# A minibinder against a Bacteroidota transcriptional repressor, side chain by side chain

The surface this binder covers has three parts: a helical patch near the target's N-terminus, a loop from the middle of its chain, and a helix and loop toward its C-terminus. The target is a transcriptional repressor from Bacteroidota, possibly just one domain of it. The binder is an 87-residue miniprotein that meets it mainly through its second helix.

Target sequence: MDKKLHQYLSGFGVKPSLQRLAIMEYLMTHRTHPTADEIFNALSPSMPTLSKTTVYNTLKLFAEQGAVLSLDIDPKNTHFDGDITPHTHFYCKSCGAIHDLSMVEGDRLMQAVPDGLQVTEVQVYYKGLCRKCSRGVD

Starting binder: GKLTKKERLEKRLARAFLRAARYFKRMVKRELKAGNKKKAILYSDFFRDAFTASVFGNPDEKLVKKLAKDYPAFRKAFKEYLKAKNQ

Predicted structure:
Amino acid sequence: MDKKLHQYLSGFGVKPSLQRLAIMEYLMTHRTHPTADEIFNALSPSMPTLSKTTVYNTLKLFAEQGAVLSLDIDPKNTHFDGDITPHTHFYCKSCGAIHDLSMVEGDRLMQAVPDGLQVTEVQVYYKGLCRKCSRGVD
Amino acid sequence: GKLTKKERLEKRLARAFLRAARYFKRMVKRELKAGNKKKAILYSDFFRDAFTASVFGNPDEKLVKKLAKDYPAFRKAFKEYLKAKNQ
Repeated sequence: MDKKLHQYLSGFGVKPSLQRLAIMEYLMTHRTHPTADEIFNALSPSMPTLSKTTVYNTLKLFAEQGAVLSLDIDPKNTHFDGDITPHTHFYCKSCGAIHDLSMVEGDRLMQAVPDGLQVTEVQVYYKGLCRKCSRGVD
Repeated sequence: GKLTKKERLEKRLARAFLRAARYFKRMVKRELKAGNKKKAILYSDFFRDAFTASVFGNPDEKLVKKLAKDYPAFRKAFKEYLKAKNQ
């Protein structure tokens, strides 16, 4: 795992450190779309020198370099996704769960983008009620 | 020691995905310069798929089939992988 994560971060121009590797490993092994605070709370018992500031700055760096996705699907909290492969997300307005969905065709998404804009990211968000929460409405 | 048959296949596949990732990264730059935004975003998506597969292995079979079908420069390596997997 560590050798592959080292190779992964290096491929995005991120110099690996113990703390950076631990944060990346958490994202790769947990498909929960965590917030920075959730990552901090999960790692801090085993990494007593880890600070909230380090977690925030590391996630910002990862997203800026393209190694993770930064999801703004929840208006109150930024969530992070270690899976950069093309896909989309669903947010349940009742329970707050975030679900991975398949990608839509990208050429339809680019149809509205005028010349002169350099697109570096496209994210598609669906919001509604998940299966569990819609059953509770019935 | 010597690599097993499985380990040699995995290394060849990782190299093929890395070559595909490098190709797609170059194509993003070329298509942006040419003003072909739809192709640029498509190649960016393929870069992310191929690079992830080159590092972590266990590629999505749909990705391998697409690369074997749609991209002649990489077709041979990915077809060989698919044949070996089905045996």

Nothing here is measured in a lab: structures and effects alike come from computational prediction. Each variant makes one mutation in the best design so far and is compared with that design.

## The helical patch and the central loop

Q: What happens when the binder's V55 becomes histidine, V55->H?

A: The modelled interaction gets much weaker. V55 rests against K4, Q7 and Y8 on the target's N-terminal helix, and with histidine there the binder has no reliable placement. A larger, more polar ring is probably a poor match for a spot that holds a compact hydrophobic group.

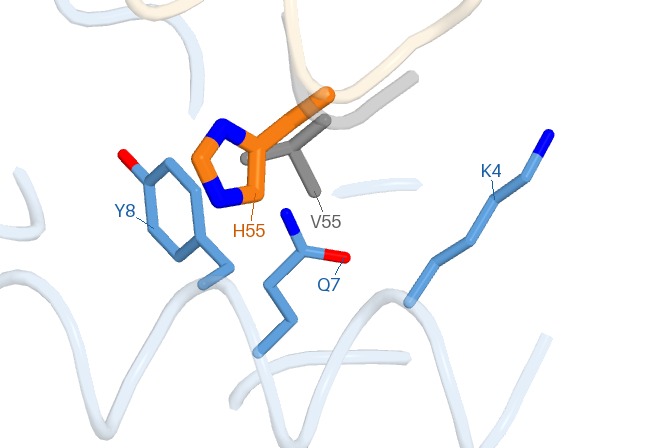
V55->H, laid onto the earlier design's pose beside target K4, Q7 and Y8, with the old side chain in gray, the new one in orange and target residues in blue. Dashes in these pictures mark polar contacts in a single prediction; some don't hold up in repeat predictions, and the text doesn't count them.

Q: How does the binder respond to F47->V in its second helix?

A: The predicted effect is strongly negative. F47 only grazes target F12, yet with valine the arrangement of the complex becomes uncertain. So light a contact hardly explains the loss; the ring may also support the binder's own fold.

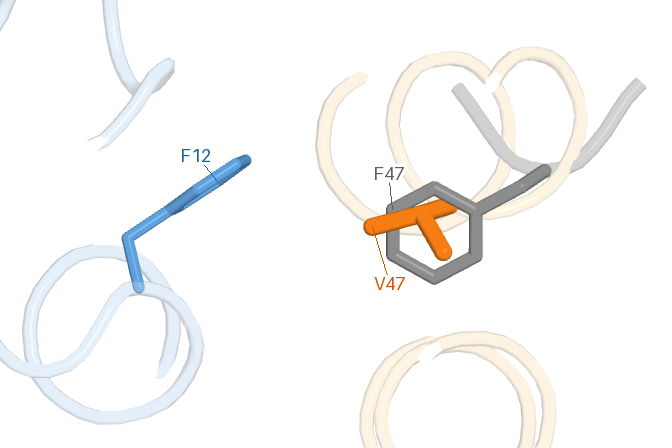
F47->V, shown with target F12.

Q: What about T52->V, which trades a hydroxyl for a methyl group?

A: The predicted effect is positive, and this variant becomes the best design so far. Threonine touches T85 in the target's central loop, while valine touches both T85 and I84. The two side chains have nearly the same shape, so the gain plausibly comes from offering the loop a fully nonpolar surface.

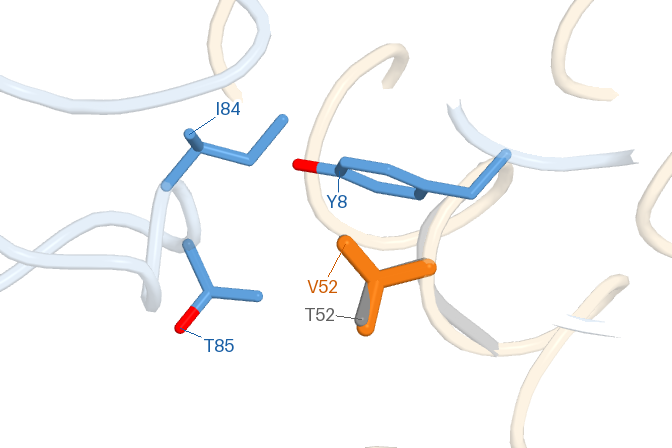
T52->V among target Y8, I84 and T85.

## The aromatic pair facing the helical patch

Q: With V52 in place, what does F51->L do?

A: It makes the modelled interaction far weaker. The binder's F51 lies against target Y8, G11 and F12, and the leucine variant cannot be placed with confidence. Glycine has no side chain, so G11 likely leaves a hollow beside the two aromatic residues that a flat ring fills better than leucine does.

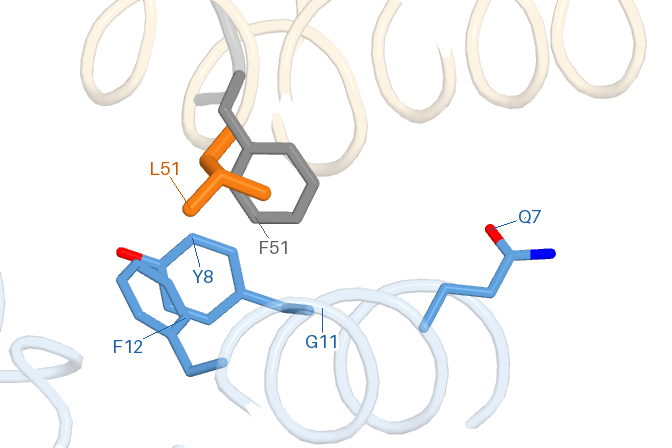
F51->L opposite target Q7, Y8, G11 and F12.

Q: How does a larger ring fare nearby, in F56->W?

A: The modelled interaction gets weaker, so phenylalanine stays. The binder's F56 contacts target K4, L5, Y8 and M28. Tryptophan keeps K4, L5 and M28 but exchanges Y8 for M1, which suggests that the bulkier ring has to sit differently, away from the tyrosine.

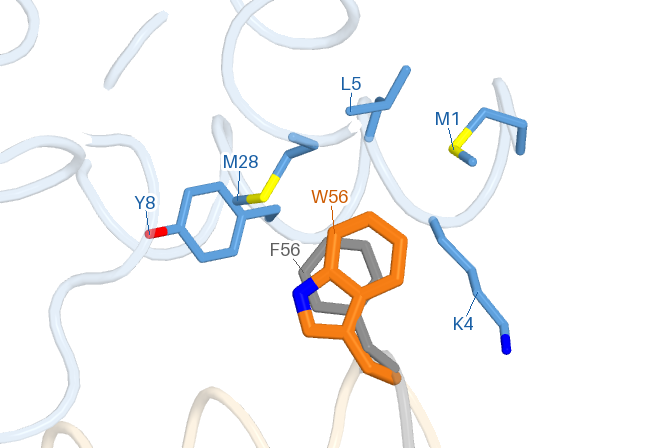
F56->W with target M1, K4, L5, Y8 and M28.

Q: Back at binder position 51, what comes of F51->I?

A: A large negative effect is predicted. The ring's contacts with target Y8, G11 and F12 give way to an uncertain binding mode. Isoleucine is thoroughly hydrophobic, like leucine, so hydrophobicity alone appears insufficient here.

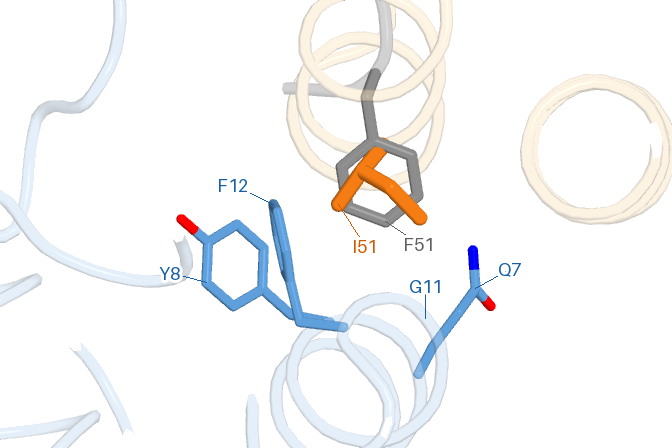
F51->I beside target Q7, Y8, G11 and F12.

Q: And the same substitution at binder position 56, F56->I?

A: The predicted effect is strongly negative. Phenylalanine spans target K4, L5, Y8 and M28, whereas isoleucine leaves the binder without a dependable position. It probably lacks the reach and flat face of a ring, which would also explain why tryptophan costs less.

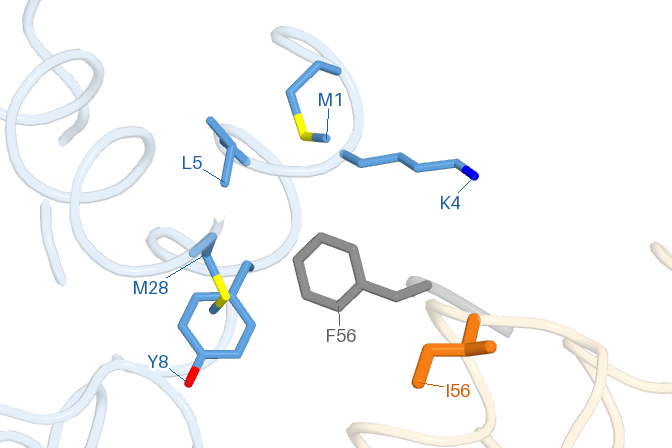
F56->I, laid onto the earlier design's pose, with target M1, K4, L5, Y8 and M28.

Q: What does a flexible, unbranched side chain do in F51->M?

A: The modelled interaction becomes much weaker. Methionine still touches target Y8, G11 and F12, but other contacts shift. Binder F56 loses target K4 and L5, binder D49 loses target P86, and binder L18 picks up target Q7. Taken with leucine and isoleucine, this suggests that the F51 ring helps set how the whole helix sits.

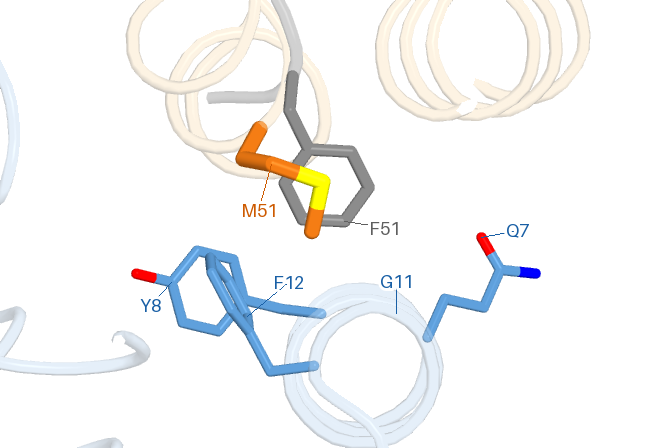
F51->M facing target Q7, Y8, G11 and F12.

## Along the central and C-terminal loops

Q: Over in the binder's first helix, what is the effect of L32->V?

A: The predicted effect is neutral, and leucine is retained. L32 only brushes target Q118 and V119, and valine makes no consistent contact with the target. Binder K37 gains a contact with target V113, with no evident benefit overall.

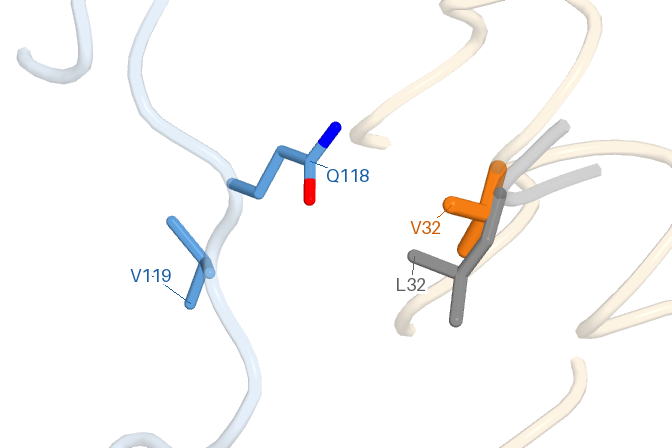
L32->V near target Q118 and V119.

Q: What follows when D45->I replaces a charge with a hydrophobic group?

A: The modelled interaction weakens sharply. Binder D45 sits against target P86, and with isoleucine the prediction no longer settles on a trustworthy complex. The proline contact alone does not explain this. The position may need polarity, or may lack room for a branch so close to the backbone.

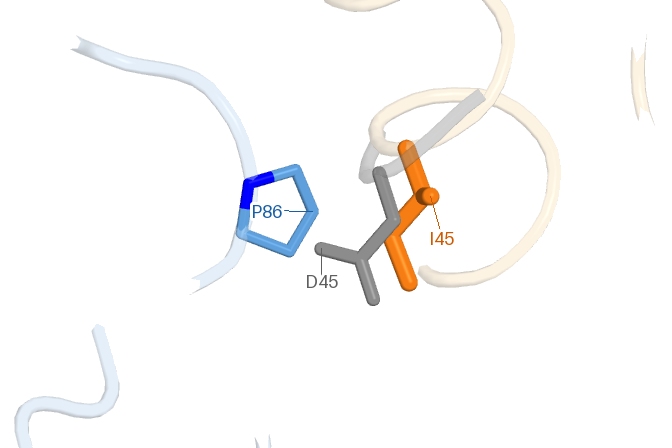
D45->I next to target P86.

Q: How does R48->G, which removes a side chain entirely, turn out?

A: Its predicted effect is large and negative. Binder R48 leans on target I84 and hydrogen bonds to that residue's backbone; with glycine, the binder's placement is in doubt. Glycine also tends to destabilize helices, so both lost contacts and a looser helix could contribute.

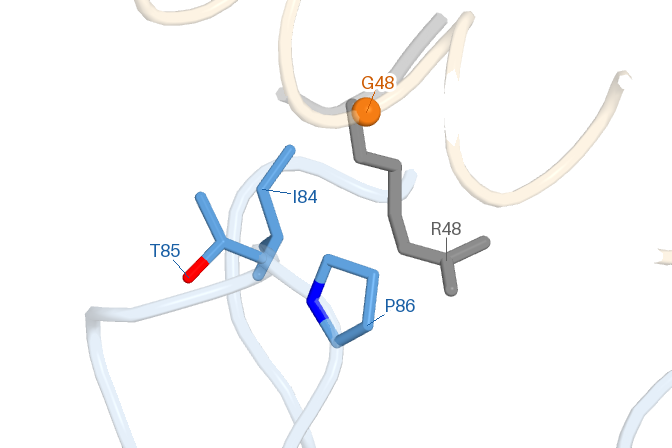
R48->G alongside target I84, T85 and P86.

Q: What does K37->N, from a long charged side chain to a short amide, change?

A: The modelled interaction gets stronger, and N37 joins V52 in the best design so far. Lysine touches target M110 and forms a salt bridge with D115. Asparagine instead hydrogen bonds to the backbone of target L117 and V119 and lies against Q118 and V119, while binder I41 gains contact with target V122.

An amide can both donate and accept hydrogen bonds, which suits an exposed stretch of backbone. That pairing may hold the loop more precisely than a salt bridge at the tip of a flexible lysine.

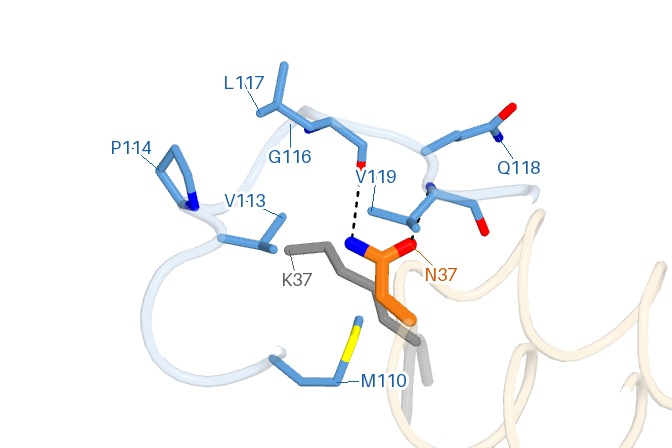
K37->N with target residues including M110, V113, L117, Q118 and V119.

Q: Now that N37 is present, how does L32->S compare?

A: The modelled interaction is about as strong as before, so the mutation is not carried forward. In the best design so far, binder L32 hydrogen bonds to target Q118 through its own backbone. Serine only skims Q118, while binder V55 gains contact with target Y8. Together with the valine variant, this implies that the side chain at position 32 matters little.

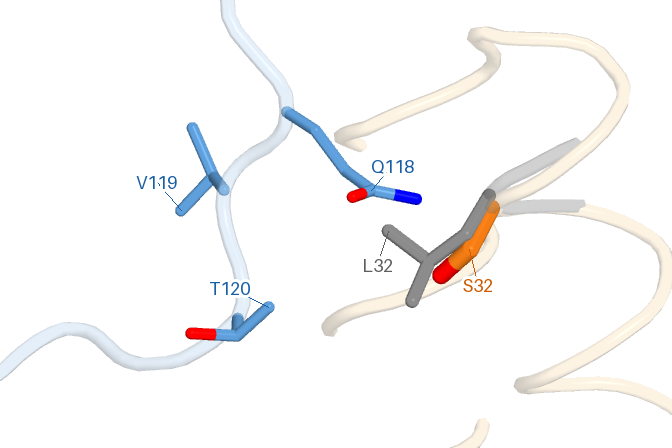
L32->S beside target Q118, V119 and T120.

## Around target T85 and P86

Q: What happens with a neutral polar residue at binder position 45, D45->Q?

A: Essentially no change is predicted, and aspartate stays. Glutamine keeps the contact with target P86; elsewhere, binder V55 gains target Y8 and binder N37 loses target Q118. The negative charge thus seems dispensable. Unlike isoleucine, both tolerated residues are polar and unbranched near the backbone, and either property could be the one that counts.

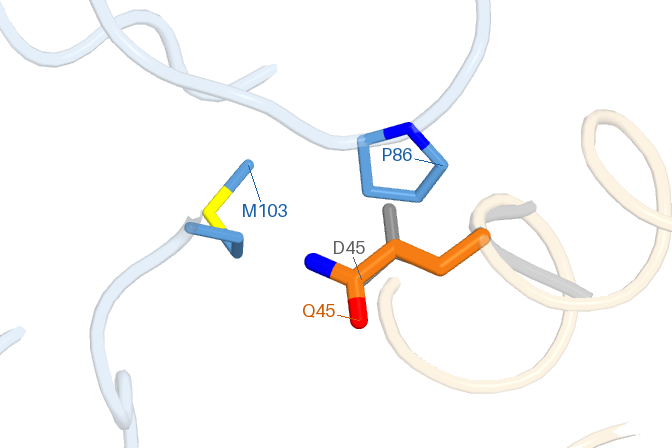
D45->Q with target P86 and M103.

Q: One helical turn along, what does D49->I do?

A: The predicted effect is positive, and I49 is carried forward with N37 and V52. Both aspartate and isoleucine touch target P86, but a hydrocarbon is probably the better partner for the proline ring here, since no charge has to shed water. Binder L32 also comes to rest on target Q118, and binder V55 on target Y8. The same substitution fares very badly at position 45, so sharing a target neighbor does not give two positions the same preferences.

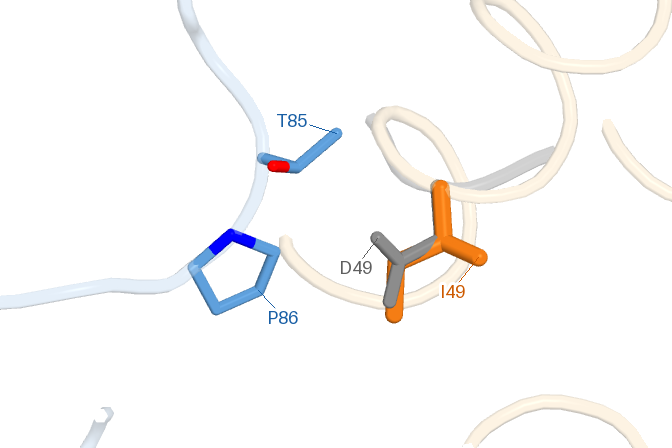
D49->I beside target T85 and P86.

Q: How does histidine do at binder position 52, in V52->H?

A: The modelled interaction gets weaker, and valine remains. Valine contacts target I84 and T85, whereas histidine keeps only T85, as threonine does in the starting binder. The pattern suggests that a small nonpolar side chain touching I84 suits this spot best.

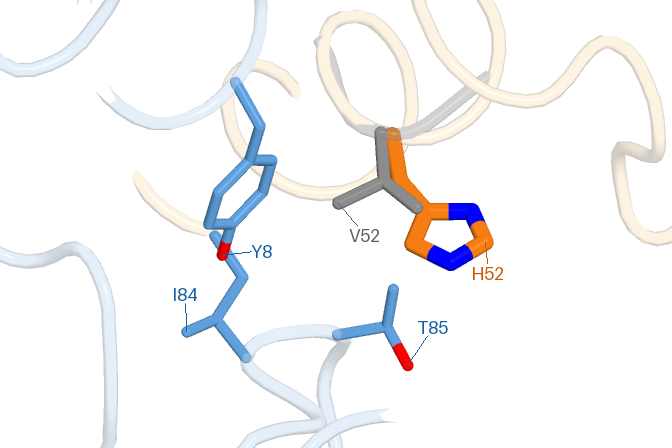
V52->H among target Y8, I84 and T85.

## The whole interface

The best design overall combines K37->N, D49->I and T52->V. Its modelled interaction is much stronger than the starting binder's, and its interface is predicted with confidence.

Final binder: GKLTKKERLEKRLARAFLRAARYFKRMVKRELKAGNNKKAILYSDFFRIAFVASVFGNPDEKLVKKLAKDYPAFRKAFKEYLKAKNQ

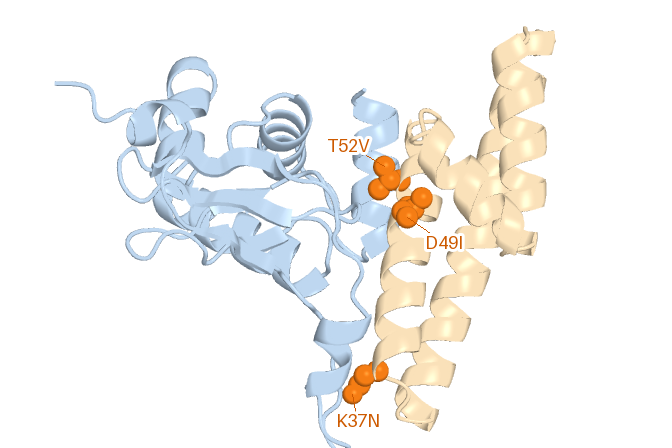
The final complex, with the target in pale blue, the binder in pale orange and the side chains that differ from the start as orange spheres.

On the target's helical patch, the predictions favor phenylalanine at binder position 51, over target Y8, G11 and F12, and at position 56, against target K4, L5, Y8 and M28. They also favor keeping the binder's compact V55 and its F47 ring. The substitutions to avoid are non-aromatic residues at 47, 51 or 56, histidine at 55 and, less severely, tryptophan at 56.

At the central loop, they favor binder R48 hydrogen bonding to the backbone of target I84, with nonpolar side chains nearby: isoleucine at 49 against target P86, and valine at 52 against target I84 and T85. Binder position 45 accepts aspartate or glutamine. Isoleucine at 45, glycine at 48 and histidine at 52 all weaken the modelled interaction.

At the C-terminal loop, the predictions favor a short amide, asparagine at binder position 37, that pairs with the backbone of target L117 and V119. Binder position 32 is more forgiving, with valine and serine each predicted to do about as well as leucine.